The binder covers a patch of its target, a PPC domain-containing protein, where the end of a helix, several strands and their neighbouring loops come together. This surface mixes hydrophobic side chains with charged ones and with exposed backbone.

Target sequence: MKTITHSGSRFILRLDPGEELILSLTNFAKQTGIRSAAFTVIGSAKEVILSWYDTREKHYEDTTISDGLEVLAVSGNLGTLEGAIAIHAHGCVGDRNLNVKGGHIKKLIVAATCEVDLVLIEGTLERKPDEATSLNLLI

The starting design is a helical minibinder of 68 residues: SRMEYQEAAVEILLEAHEEYPSEELDELFAEAIDAFNDGLEEATSEEERRAVFDRFVQAVEEVEERAQ

The predicted pose of the binder on its target:
Amino acid sequence: MKTITHSGSRFILRLDPGEELILSLTNFAKQTGIRSAAFTVIGSAKEVILSWYDTREKHYEDTTISDGLEVLAVSGNLGTLEGAIAIHAHGCVGDRNLNVKGGHIKKLIVAATCEVDLVLIEGTLERKPDEATSLNLLI
Amino acid sequence: SRMEYQEAAVEILLEAHEEYPSEELDELFAEAIDAFNDGLEEATSEEERRAVFDRFVQAVEEVEERAQ
Repeated sequence: MKTITHSGSRFILRLDPGEELILSLTNFAKQTGIRSAAFTVIGSAKEVILSWYDTREKHYEDTTISDGLEVLAVSGNLGTLEGAIAIHAHGCVGDRNLNVKGGHIKKLIVAATCEVDLVLIEGTLERKPDEATSLNLLI
Repeated sequence: SRMEYQEAAVEILLEAHEEYPSEELDELFAEAIDAFNDGLEEATSEEERRAVFDRFVQAVEEVEERAQ
């Protein structure tokens, strides 16, 4: 991963082939001390795990796609959960037939490149476990 | 402002990690940024925020001197 440029609170990052999005952003946050940010991603992936959350049964259903994909839109934030960096991202990918699939982004392995536009948020963006939803909610 | 100090600290660490890619130094840099974040959360004035930032800059310089 490379920091291409930055201007004030805005950073443009490039992820390289084989790098994983969530881990790369987590490591970037640890190296820089960032505890709160918002980001978007475009690029290409060779593997994604998309998740759908069943709000009645309170569990995720995962779908793995191991094919060349266009990363059309990913939006997320970077915050903390019990002192650890927590990345939350949702997005859409396009397959070779240009069909779109989307959900919670659990894993995204870069194929050719991914470009991240990241903006710092002042302070700390904190999450805590929520009993009613069984999710880690922003507080 | 708090954000301006955070922006500057991020820039300093990006440069430090690029120049000194070392797991041993990563832990020392992590100590410096943790102290900076804690101090910045506690600061209630611009003068206090500046003092926290100045201590951070000094801490990073000391880590870099160990690399030489």

Binder helix 1 runs from target E122 past target F11 to target Q31, while helix 2 lies beside the target loop from G33 to R35. Target residues are always labelled as such, and all others belong to the binder. Every structure and change in binding here is predicted, and none is measured. Each design mutates the current lead, the best design so far.

## Design 1: Q6→E and E7→D

With Q6→E and E7→D in helix 1, the design underperforms the start by a wide margin in silico. Originally, Q6 grazes the target, while E7 rests on target G8 and S9 and hydrogen-bonds to the latter's backbone. The mutant cannot be placed reliably, so its contacts cannot explain the loss.

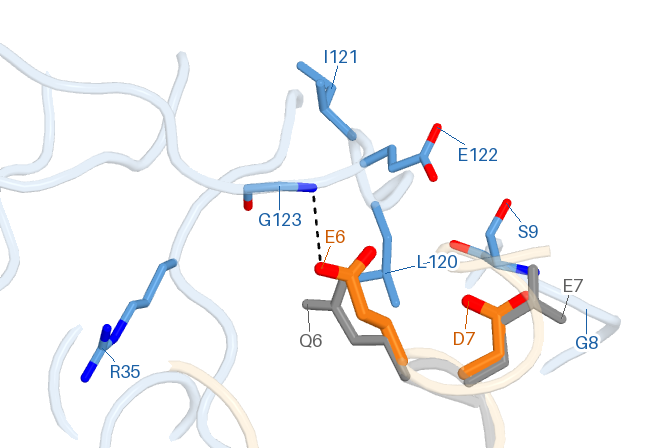
Q6→E and E7→D near target G8, S9 and I121, with old side chains gray, new ones orange and target residues blue. Only one of the repeated predictions is pictured each time, with dashes for its possible hydrogen bonds; the text counts only contacts that most of the models share.

## Design 2: M3→N

M3→N, early in helix 1, underperforms the start in silico. Methionine lies across target L120, I121 and E122, whereas asparagine reaches only the last. A short polar side chain probably cannot replace that hydrophobic coverage.

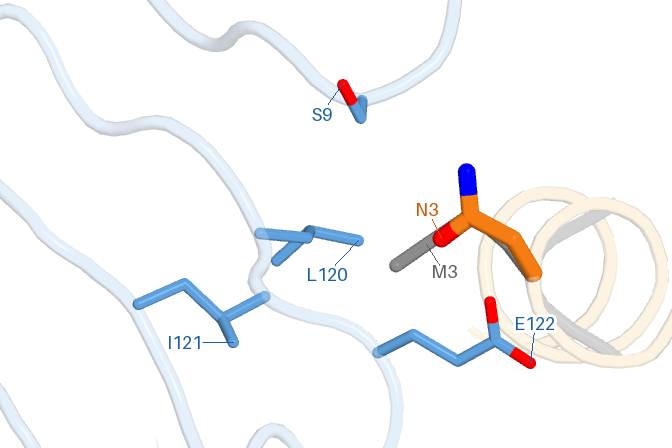
M3→N beside target L120, I121 and E122.

## Design 3: L13→A

In silico, the helix 1 mutation L13→A outperforms the start and becomes the current lead. Both side chains touch target T32. Elsewhere, Q6 gains contact with target E122 and a hydrogen bond to the backbone of target G123, L14 reaches target T3, and I33 leaves target G33. The smaller residue may let the helix settle differently.

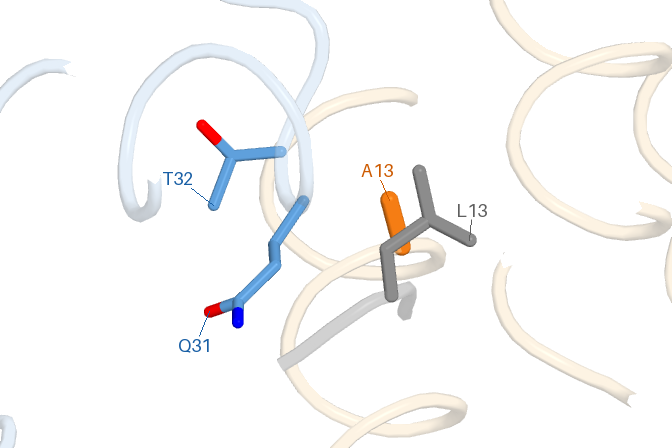
L13→A beside target Q31 and T32.

## Design 4: Q6→I and E7→V

Pairing Q6→I with E7→V leaves the design about level with the current lead in silico. I6 gives up glutamine's contacts and only brushes target L120, while V7 still covers target G8 and S9. New packing by M3, L14 and I33 may offset the lost hydrogen bond. The pair is not kept.

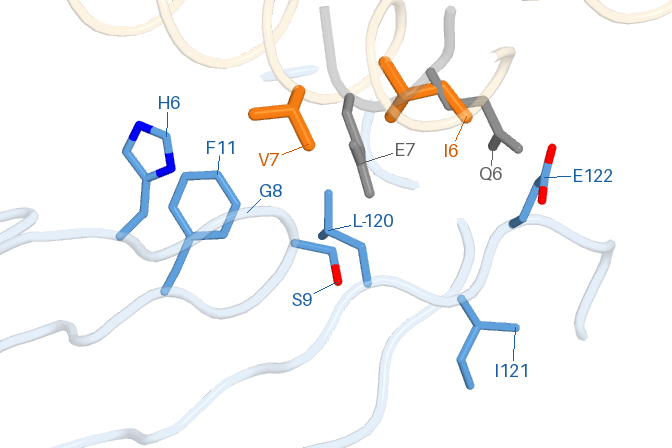
Q6→I and E7→V near target G8, S9 and L120.

## Design 5: Q6→I and A30→I

Q6→I combined with A30→I outperforms the current lead in silico, and both carry forward. On helix 2, A30 has no stable contact, but I30 lies against target K30, whose long aliphatic stem can suit a hydrophobic partner. I6 again only brushes target L120, while R2 and M3 gain hydrogen bonds to target E122. The added helix 2 packing is a plausible cause, though neither mutation is tested alone.

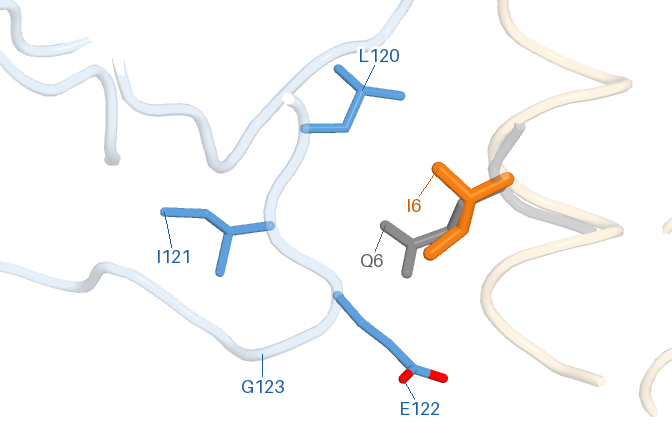
Q6→I beside target L120, I121, E122 and G123.

## Design 6: E11→L and D26→R

The design carrying E11→L and D26→R outperforms the current lead in silico and replaces it. On helix 1, L11 keeps glutamate's contact with target H6 and adds target F11, an aromatic ring well suited to leucine. On helix 2, D26 skims target Q31, and R26 skims target N27 as well. Better hydrophobic packing may help, but so may the shift in charge.

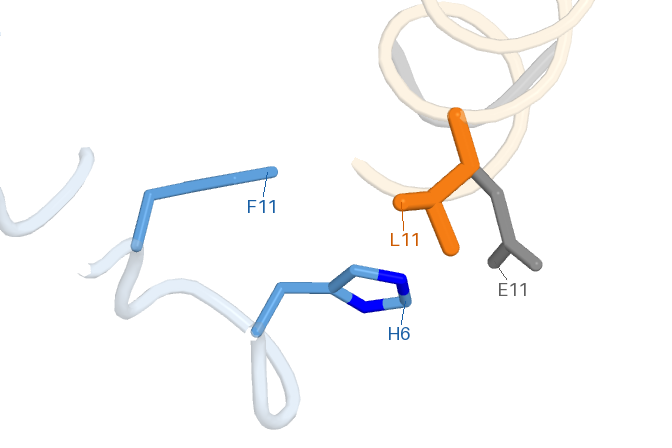
E11→L beside target H6 and F11.

## Design 7: R2→K and E7→V

Together, R2→K and E7→V underperform the current lead in silico. At the start of helix 1, lysine touches target E122 but lacks arginine's hydrogen bond to its backbone. V7 stays on target G8 and S9, while H17 loses its bond to the backbone of target Q31. The missing hydrogen bonds may account for the decline.

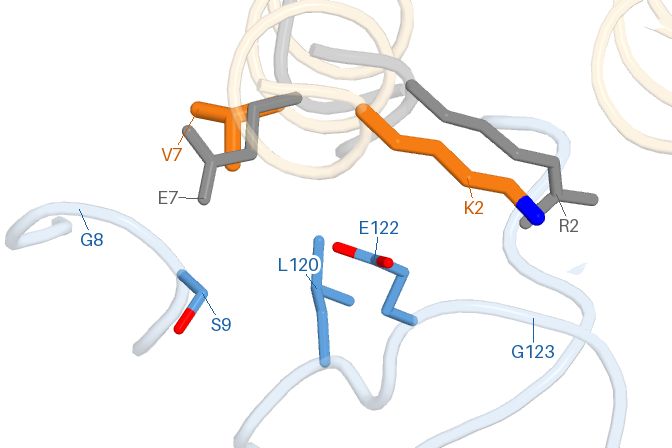
R2→K and E7→V near target G8, S9 and E122.

## Design 8: E7→V and V10→A

E7→V with V10→A roughly matches the current lead in silico and is not adopted. Position 7 keeps its contacts. In the middle of helix 1, A10 retains target T32 and I34 but loses target F11. Possible compensation comes from L14 reaching target F28 and R26 hydrogen-bonding to target N27.

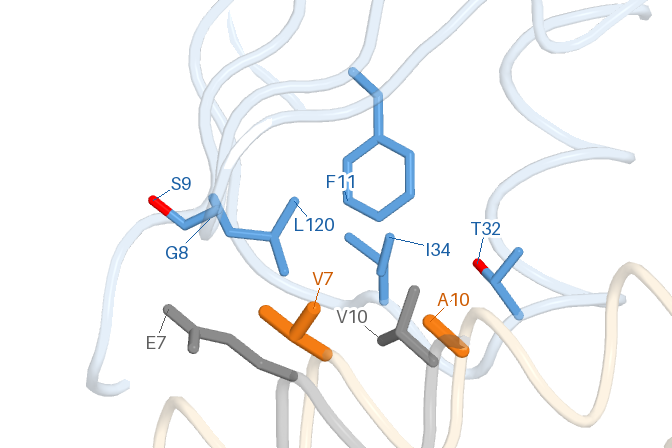
E7→V and V10→A near target G8, S9, F11, T32 and I34.

## Design 9: E41→D

E41→D, in helix 2, greatly underperforms the current lead in silico. Glutamate has no lasting target contact, and aspartate hardly reaches target R35. Farther away, V10 leaves target T32, I30 leaves target Q31, and H17 trades its bond to the backbone of target Q31 for another bond to that residue. This suggests a shifted binder, though the local contacts do not explain why.

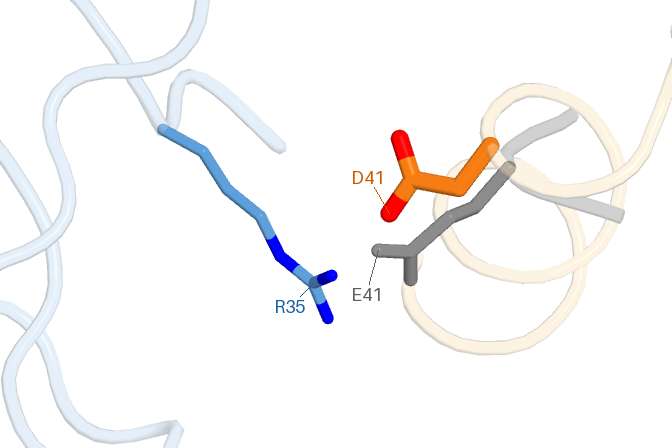
E41→D beside target R35.

## Design 10: V10→A

On its own, V10→A performs about as well in silico as the current lead, which stays. Of valine's partners, target F11, T32 and I34, alanine keeps only the last. L14 picks up target F11 and F28, perhaps making up the difference. Comparison with design 8 suggests that E7→V matters little in this background.

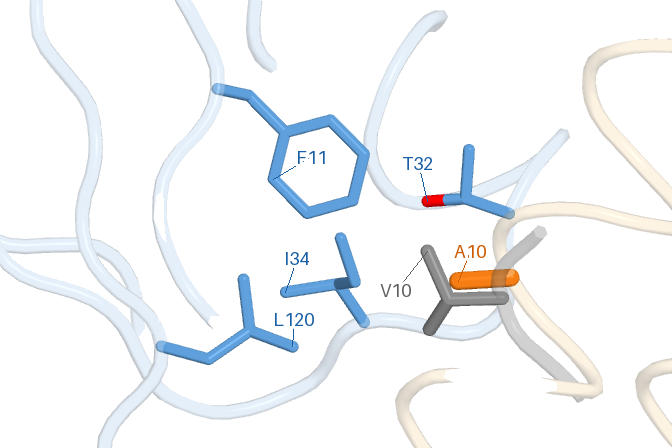
V10→A among target F11, T32, I34 and L120.

## Design 11: L25→V and E41→D

Combining L25→V and E41→D in helix 2 brings no clear change in silico, and neither is kept. Position 25 has no steady target contact before or after. D41 now forms a salt bridge with target R35 while D38 loses its own, apparently an even exchange. Given design 9, the effect of D41 seems to depend on context.

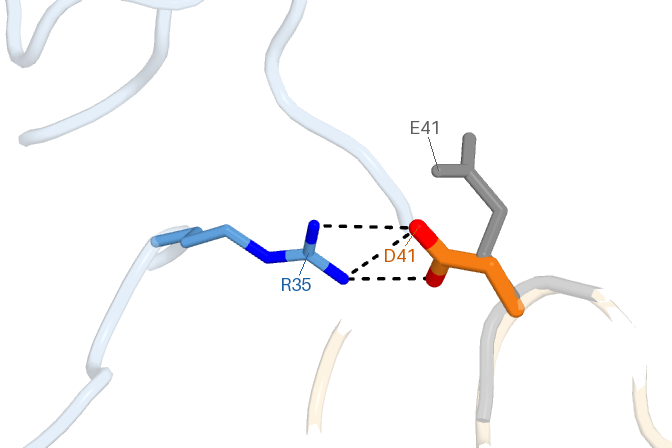
E41→D near target R35.

## Design 12: L40→I

With L40→I in helix 2, the design underperforms the current lead severely in silico. Neither residue holds a target contact, yet V10 leaves target T32, and both the backbone bond from H17 and the packing from I30 to target Q31 disappear. Isoleucine branches close to the backbone and may disturb the binder's own helical packing.

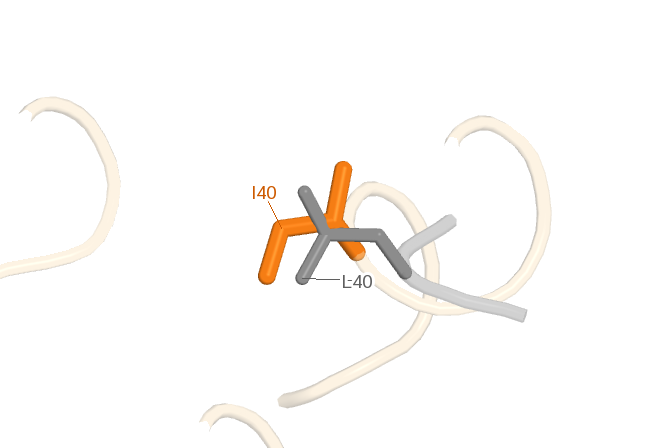
L40→I, with no target residue close enough to be drawn.

## Design 13: R2→N and N37→W

R2→N plus N37→W underperforms the current lead by a large margin in silico. N2 hydrogen-bonds to target E122 through its own backbone, replacing arginine's bond. On helix 2, W37 keeps the bond to the backbone of target G33, but leans on target G33 and I34 instead of target R35. H17 loses its bond to target Q31. The bulky ring may displace the binder, although the two effects cannot be separated.

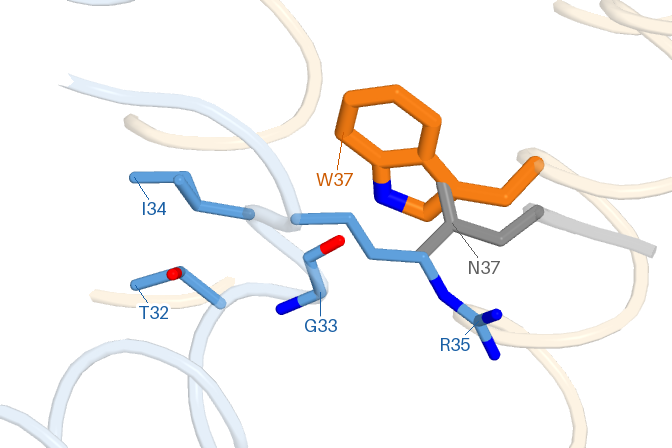
N37→W beside target T32, G33, I34 and R35.

## Design 14: N37→H and E41→N

In silico, N37→H with E41→N heavily underperforms the current lead. Histidine stays against target R35 but loses asparagine's hydrogen bond to the backbone of target G33. Position 41 still has no stable contact, and D38 loses its salt bridge. A poorer fit to this target loop is plausible, but either mutation could contribute.

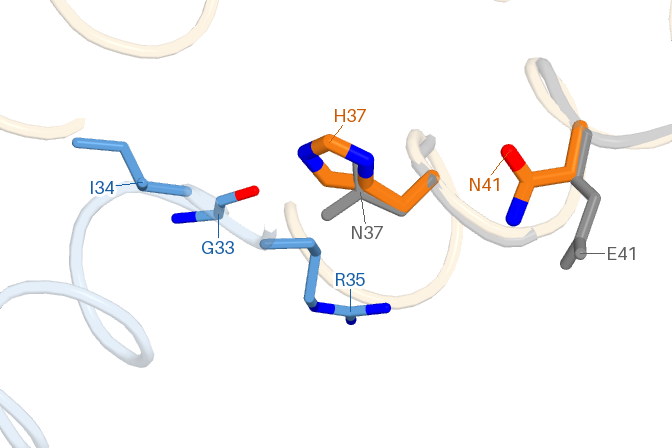
N37→H and E41→N near target G33, I34 and R35.

## Design 15: R26→D and I33→A

The helix 2 pair R26→D and I33→A underperforms the current lead in silico. Isoleucine sits against target T32 and G33, where alanine makes only glancing contact. Position 26 remains peripheral, while A13 leaves target T32 and I30 leaves target Q31. Thinner packing, the restored negative charge or both may be responsible.

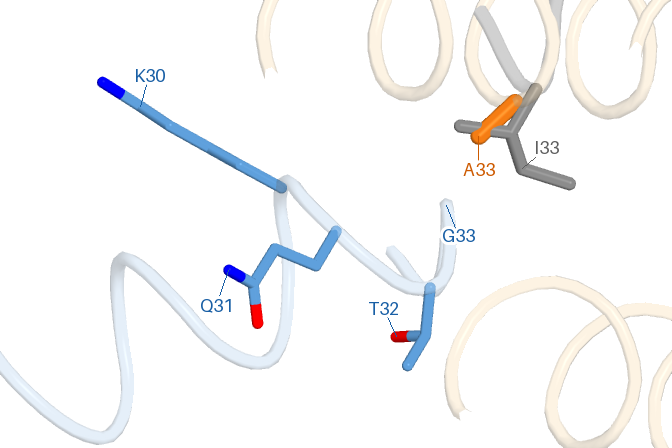
I33→A beside target K30, Q31, T32 and G33.

## Design 16: L14→M and E41→F

L14→M together with E41→F strongly underperforms the current lead in silico. M14 keeps leucine's contacts with target T3 and T32 and adds target F11 and F28, while F41 newly reaches target T124. However, the H17 hydrogen bond and I30 packing at target Q31 vanish, as does the D38 salt bridge. The extra contacts may come at the expense of the overall fit.

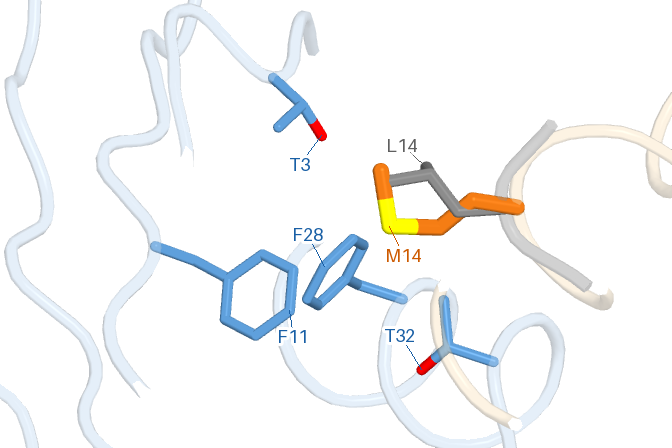
L14→M among target T3, F11, F28 and T32.

## What the target wants

The overall best is design 6, which carries Q6→I, E11→L, L13→A, D26→R and A30→I. It far outperforms the start in silico, and its interface is predicted with confidence.

Final sequence: SRMEYIEAAVLIALEAHEEYPSEELRELFIEAIDAFNDGLEEATSEEERRAVFDRFVQAVEEVEERAQ

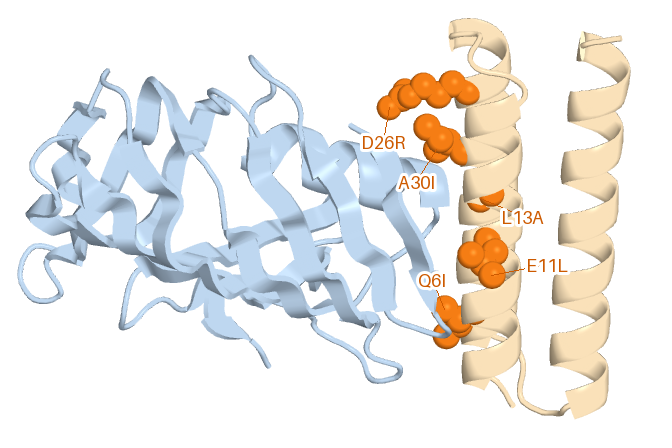
The final complex, with the target pale blue, the binder pale orange and side chains that differ from the start as orange spheres.

Along helix 1, the predictions favor hydrophobic side chains: M3 on target L120, L11 on target H6 and F11, and L14 on target T3 and T32. Position 13 does better with small alanine than with leucine, and position 10 accepts valine or alanine. On helix 2, the favored design lays I30 and I33 over target K30 to G33. Only A13 is shown to help alone, since the other retained mutations arrive in pairs.

The predictions also favor polar side chains that bond to exposed backbone: R2 to target E122, H17 to target Q31 and N37 to target G33. Every design that loses that H17 bond underperforms, whereas the salt bridge from D38 to target R35 can go without clear cost.

They disfavor asparagine at position 3, isoleucine at 40, the E6 and D7 pair, and the tested combinations with aromatic rings at 37 or 41 or alanine at 33. Even conservative mutations outside the contact patch can be costly, and added contacts do not guarantee better predicted binding.